The target is a putative bacterial pterin-4-alpha-carbinolamine dehydratase. The site is a stretch of β-strands with their connecting loops and the edge of a helix, and the binder is an antibody Fv with a heavy and a light chain.

Target sequence: MSKTLSDTDLTTALADLTGWAQDGRAIHRSFKFADFPAAWGFMTRVALMAEKADHHPDWSNSYNRVEVALTSHDAGGVTERDIALAKKINAALES

Starting design: VH: QVQLVQSGAEVKKPGASVKVSCKAFGYTFTDYEIHWVRQAPGQGLEWVGWINPGNGKTNYAQKFQGRVTMTRDTSISTAYMELSRLRSDDTAVYYCARDTPTFPFLLIWGQGTMVTVSS VL: DIQMTQSPSSVSASVGDRVTIACRASESTWGSKNWYQQRPGKAPQLLIYATQHLQSGVPSRFSGSGSGTDFTLTINSLQPEDFATYYCQQDYGHKVTFGGGTKLEIK

All structures and outcomes here are computational: effects on binding are predicted from modelled interfaces, not measured. Numbering is sequential along each chain rather than following an antibody scheme.

In the starting design, which is the first working design, heavy Glu33, heavy Asp99 and light Asp91 form salt bridges with target Lys32. CDR-H3 lies against target Arg29, Ser30 and Lys32, while CDR-L2 covers the target loop at Thr18 and Gly19.

Heavy p.Asp31Trp with light p.Gln52Trp scores far below the working design. The original residues only graze the target, heavy Asp31 at Ala34 and light Gln52 at Leu14, Ala21 and Gln22. The variant cannot be placed reliably on the target, so its contacts are unknown. One or both tryptophans may be too bulky.

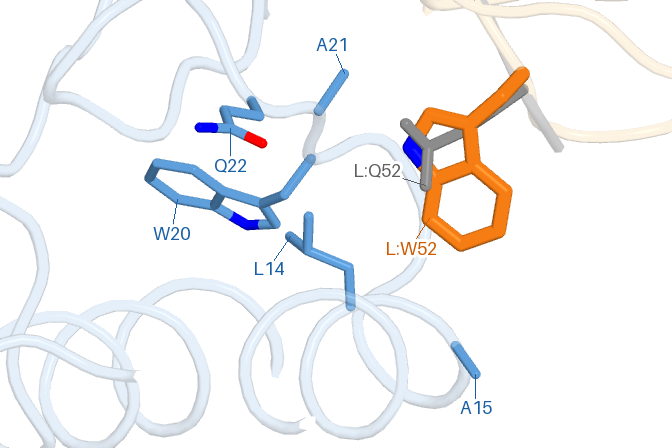
Light p.Gln52Trp, with the old side chain in gray, the new one in orange, and target Leu14, Ala15, Trp20, Ala21 and Gln22 in blue. Only one of the repeated predictions is pictured each time, with dashes for its possible hydrogen bonds; the text follows the consensus of the predictions, so the two can differ.

Heavy p.Thr102Glu with light p.Trp30Asn is strongly disfavored by the calculation. Heavy Thr102 hydrogen-bonds to target Arg29, pairs backbones with Lys32 and rests against Leu93. Light Trp30 lies across target His28, Glu67 and Ala69. No dependable pose emerges for the variant, but asparagine would presumably cover much less of that surface, and glutamate would bring a charge close to the target leucine.

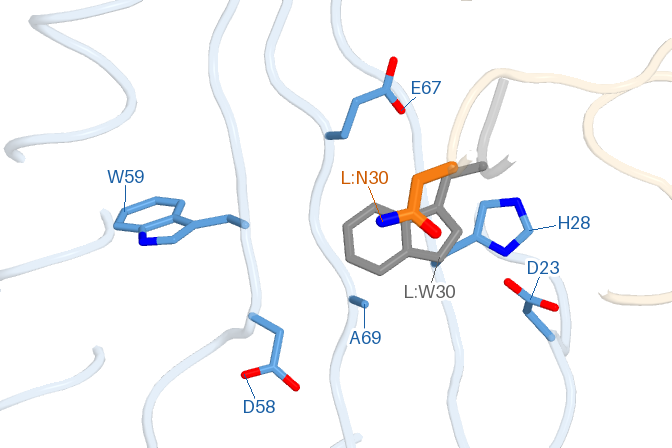
Light p.Trp30Asn near target Asp23, His28, Glu67 and Ala69.

With heavy p.Thr102Asp and light p.Gln52Tyr, predicted affinity decreases sharply. An acid at heavy 102 might seem a good partner for target Arg29, yet again no clear binding pose results. Partly burying a carboxylate where threonine meets target Leu93 may cost more than it returns, although the tyrosine could also be responsible.

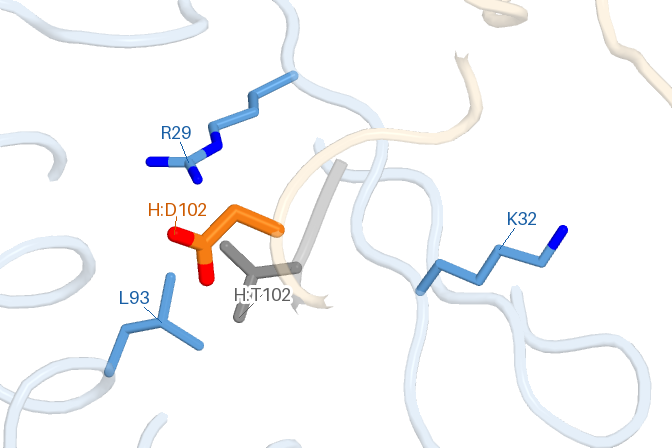
Heavy p.Thr102Asp beside target Arg29, Lys32 and Leu93.

Heavy p.Asn55Asp with light p.Gln52Asn comes out far behind in the prediction. Heavy Asn55 hydrogen-bonds to target Tyr63, and aspartate keeps its shape but trades a hydrogen-bond donor for a negative charge. The light substitution shortens a side chain that hardly reaches the target. The modelled complex is too uncertain to explain so large an effect from such modest changes.

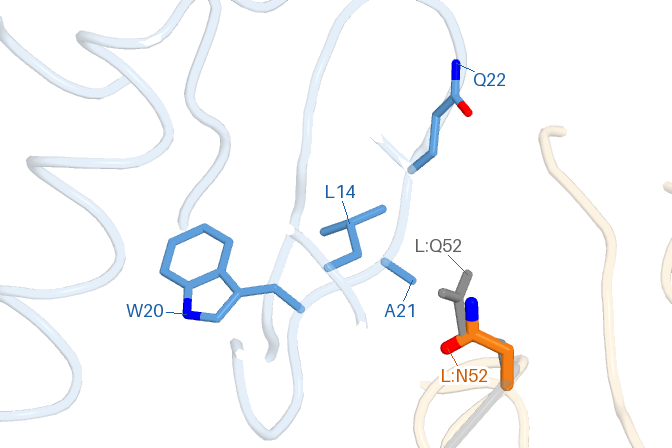
Light p.Gln52Asn with target Leu14, Trp20, Ala21 and Gln22.

Heavy p.Asn55Tyr with heavy p.Pro101Leu scores about level with the working design and is not kept. Heavy Tyr55 gives up the hydrogen bond to target Tyr63 and instead bonds to and leans on target Asp35. Heavy 101 only brushes the target as either proline or leucine. One polar contact appears to replace another of similar value.

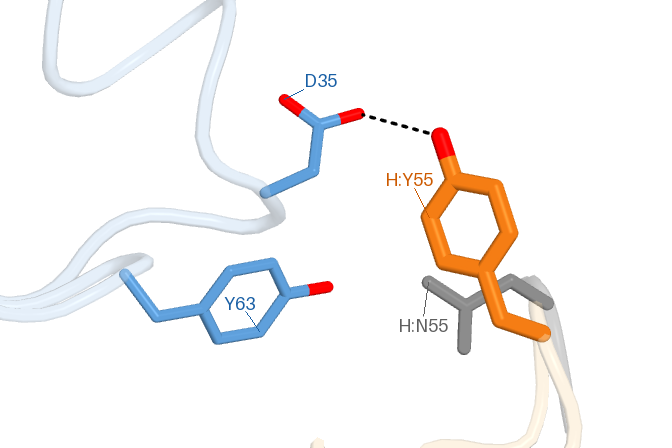
Heavy p.Asn55Tyr with target Asp35 and Tyr63.

Heavy p.Pro104Gln with light p.Ala50Ile is predicted to diminish binding greatly. Heavy Pro104 sits against target Ser30 and Lys32, and light Ala50 against target Gly19, whereas the variant has no reliable pose. Losing proline may loosen CDR-H3, and a branched isoleucine may not fit where alanine approaches the target backbone.

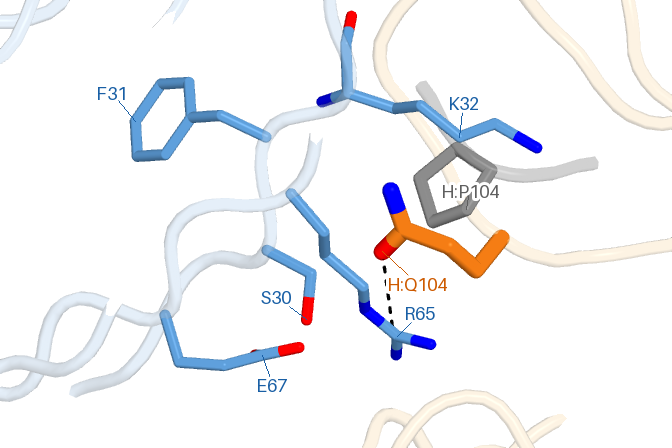
Heavy p.Pro104Gln near target Ser30, Phe31, Lys32, Arg65 and Glu67.

Light p.Trp30Arg with light p.Gly31Thr is favored by the calculation and becomes the working design. Like the tryptophan, light Arg30 contacts target His28 and Ala69. It no longer covers Glu67, but adds a salt bridge to target Asp23, its long stem offering packing while its tip supplies charge. Light Thr31 makes only glancing contacts. Elsewhere, heavy Thr100 gains a backbone hydrogen bond to target Lys32, and heavy Glu33 loses its packing and salt bridge there. The new charge pair is a plausible source of the gain, though this variant does not separate the substitutions.

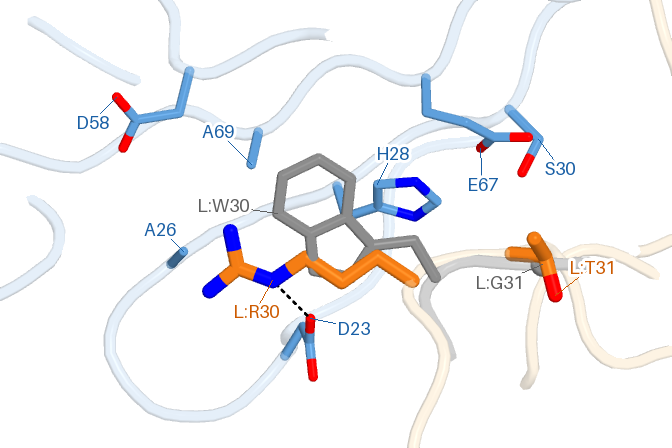
Light p.Trp30Arg and p.Gly31Thr with target Asp23, His28, Ser30, Glu67 and Ala69.

Light p.Arg30Leu with light p.Thr31His scores far below this new working design. Light Leu30 still contacts target His28 but loses the Asp23 salt bridge and the Ala69 packing. Light His31 gains a hydrogen bond and packing with target Glu67, while light His53 loses its bond to the backbone of target Leu17. The new contacts at light 31 apparently do not make up for these losses.

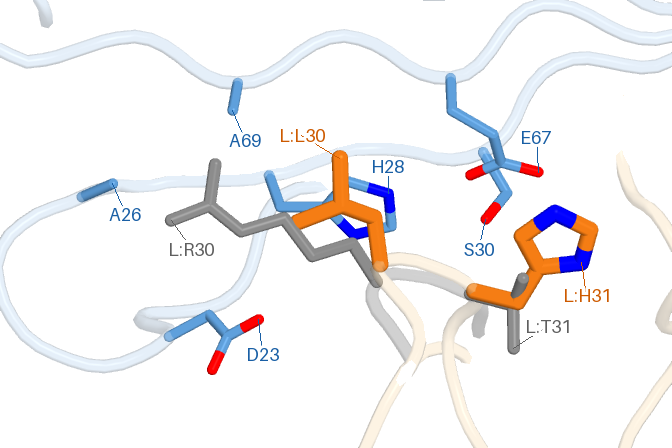
Light p.Arg30Leu and p.Thr31His with target Asp23, His28, Glu67 and Ala69.

Light p.His94Phe, made alone, decreases predicted affinity steeply. Light His94 hydrogen-bonds to both the side chain and the backbone of target Ser62 and nestles against Ser62 and Arg65. Phenylalanine keeps a flat ring but cannot form those bonds, and the variant finds no convincing pose. This suggests that the polar ring nitrogens matter here.

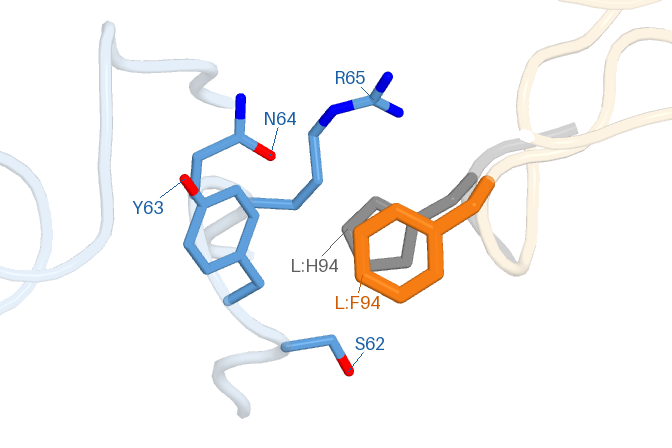
Light p.His94Phe beside target Ser62, Tyr63, Asn64 and Arg65.

Heavy p.Thr100Lys with light p.Gly93Asn comes out ahead in the prediction, and both are carried forward. Neither new residue holds a steady contact with the target. The backbone bond from heavy 100 to target Lys32 disappears, as does packing between light Gln52 and target Ala21. However, heavy Glu33 recovers its packing and salt bridge with target Lys32, and light Asp91 gains a bridge to the same lysine. The benefit may be indirect, arising from how the loops position these acids.

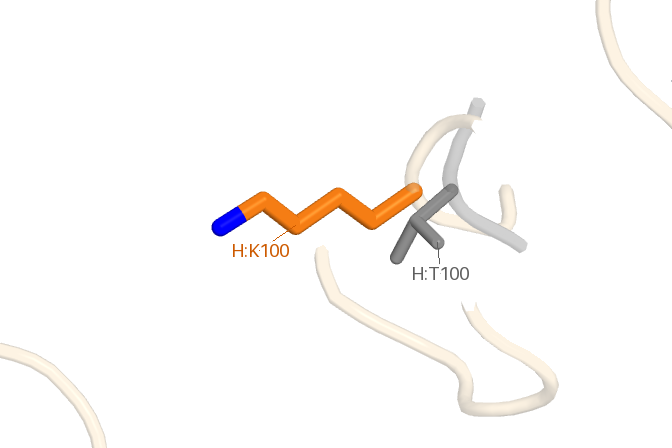
Heavy p.Thr100Lys, with no target residue close enough to be drawn.

Light p.Gln52Phe, on its own, is predicted to boost binding and joins the working design. Where glutamine only skims target Leu14, Ala21 and Gln22, phenylalanine packs against Leu14 and Ala21. A nonpolar ring seems well suited to this small hydrophobic patch. The earlier tryptophan and tyrosine each came with a heavy substitution, so their outcomes could reflect either that partner or their extra size and polar groups.

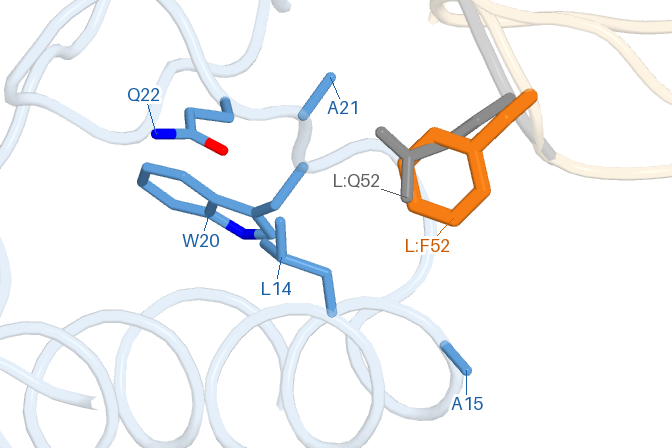
Light p.Gln52Phe with target Leu14, Ala15, Trp20, Ala21 and Gln22.

Heavy p.Phe103Leu with light p.Phe52Val is strongly disfavored by the calculation. Heavy Leu103 keeps contact with target Arg29 but no longer reaches Thr18 or Gly19. Light Val52 loses target Leu14 and Ala21 and merely grazes Trp20. Heavy Thr102 picks up contacts with target Arg29 and Phe33, but these seem unable to replace the surface covered by the rings.

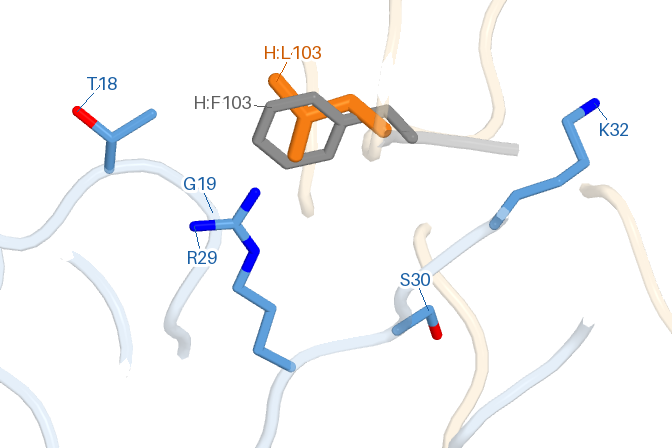
Heavy p.Phe103Leu near target Thr18, Gly19, Arg29, Ser30 and Lys32.

With heavy p.Thr102Gly and light p.Thr51Val, predicted affinity increases, and the pair enters the working design. Heavy Gly102 gives up target Leu93 but bonds to Arg29 and Lys32 through its backbone, which requires no side chain. Light Val51 replaces a hydroxyl with a methyl and settles against target Ala21. Light Thr31 gains packing with target Ala21 and a hydrogen bond to His28, and heavy Lys57 meets target Tyr63.

In exchange, heavy Phe103 leaves target Gly19, heavy Pro104 leaves target Lys32, and light Arg30 loses its backbone bond to target His28. The interface appears to reseat as a whole, and neither substitution can take the credit alone.

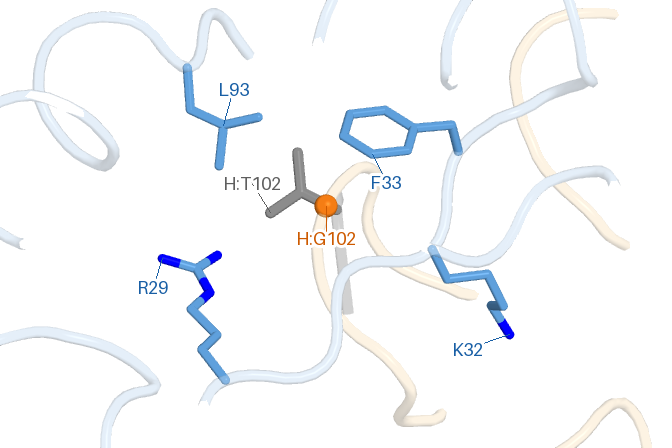
Heavy p.Thr102Gly with target Arg29, Lys32, Phe33 and Leu93.

Heavy p.Asn52Phe with heavy p.Gly102Leu falls far behind in the prediction. Heavy Leu102 keeps the backbone bonds and adds packing against target Phe33 and Leu93. Heavy Phe52 touches target Ala34 but loses the asparagine's hydrogen bond to its backbone. Leaving that backbone group without a partner, or crowding CDR-H3, may outweigh the added nonpolar contact.

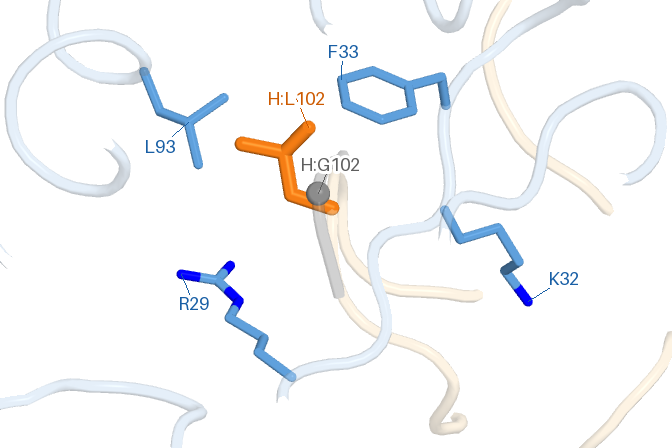
Heavy p.Gly102Leu with target Arg29, Lys32, Phe33 and Leu93.

Heavy p.Phe105Ala with light p.Thr31Gly scores below the working design. Light Thr31 by now packs against target Ala21 and His28 and hydrogen-bonds to the His28 side chain and backbone, all of which glycine loses. Heavy 105 has no steady target contact in either form, yet nearby contacts shift: heavy Gly102 loses its bond to target Arg29, and heavy Phe103 trades target Thr18 for Ser30. The lost threonine contacts and weaker internal support for CDR-H3 could both contribute.

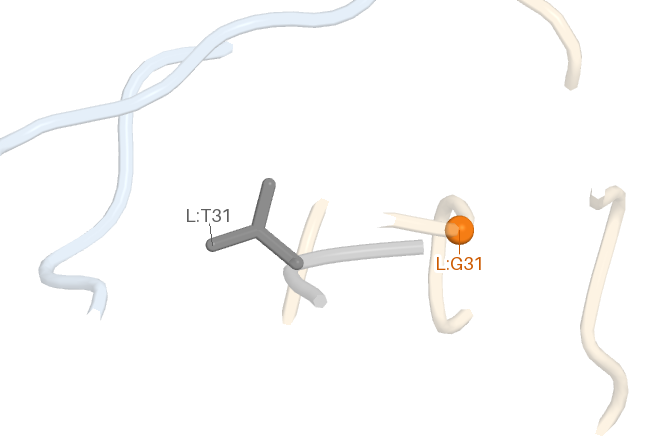
Light p.Thr31Gly, with the old binder laid onto the new pose and no target residue close enough to be drawn.

Light p.Arg30Trp, a return to the starting residue, is predicted to diminish binding and is not kept. Tryptophan lies against target Asp23, His28 and Ala69 but cannot form the arginine's salt bridge to Asp23. As the only substitution, it shows that the calculation prefers arginine in this setting, probably for its charge.

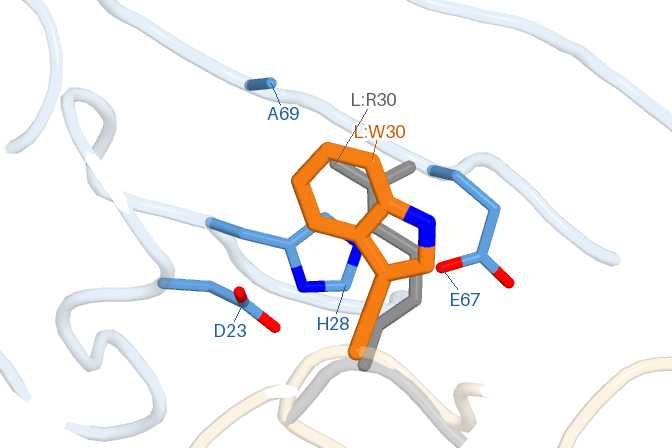
Light p.Arg30Trp with target Asp23, His28, Glu67 and Ala69.

Light p.Phe52Lys with light p.His53Arg scores far below the working design. Light Phe52 covers target Leu14 and Ala21, while light His53 rests on target Thr18 and Gly19 and bonds to the backbones of Leu17 and Trp20. The variant yields no trustworthy pose. Long, charged side chains are likely a poor match for a hydrophobic patch and a closely fitted loop.

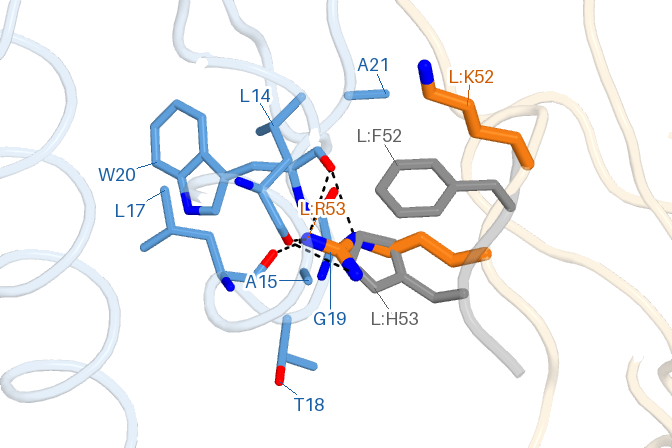
Light p.Phe52Lys and p.His53Arg near target Leu14, Leu17, Thr18, Gly19, Trp20 and Ala21.

The best design overall carries heavy p.Thr100Lys and p.Thr102Gly with light p.Trp30Arg, p.Gly31Thr, p.Thr51Val, p.Gln52Phe and p.Gly93Asn. It comes out far ahead of the start in the prediction, and its interface is modelled with confidence.

Final design: VH: QVQLVQSGAEVKKPGASVKVSCKAFGYTFTDYEIHWVRQAPGQGLEWVGWINPGNGKTNYAQKFQGRVTMTRDTSISTAYMELSRLRSDDTAVYYCARDKPGFPFLLIWGQGTMVTVSS VL: DIQMTQSPSSVSASVGDRVTIACRASESTRTSKNWYQQRPGKAPQLLIYAVFHLQSGVPSRFSGSGSGTDFTLTINSLQPEDFATYYCQQDYNHKVTFGGGTKLEIK

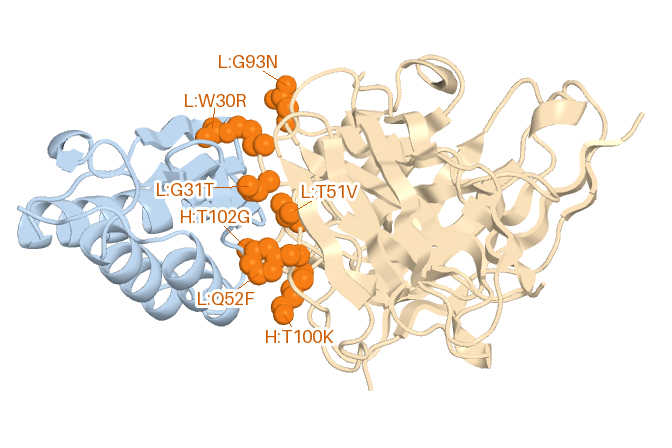
The whole final complex, with the target in pale blue, the binder in pale orange and the side chains that differ from the start as orange spheres.

Against this target, the predictions favor a binder that pairs with the exposed charges. Acids at heavy 33, heavy 99 and light 91 gather around target Lys32, with light 91 also reaching target Arg65, and an arginine at light 30 meets target Asp23. Nonpolar cover is favored over target Leu14 and Ala21, most clearly from phenylalanine at light 52, with valine at light 51 alongside. The best-scoring design also keeps phenylalanine at heavy 103 against target Thr18 and Arg29.

The favored hydrogen bonds come from compact polar side chains: light His94 at target Ser62, light His53 along the target backbone at Leu17 and Trp20, light Thr31 at target His28, and heavy Asn52 at target Ala34. Heavy 102 can work through its backbone alone, so glycine suffices there.

The clearest things to avoid, each disfavored as a single substitution, are phenylalanine in place of light His94 and tryptophan in place of light Arg30. With less certainty, because the substitutions come in pairs, the predictions also argue against acids at heavy 102, positive charges at light 52 and 53, extra bulk at light 50, and smaller aliphatic side chains in place of the rings at heavy 103 and light 52.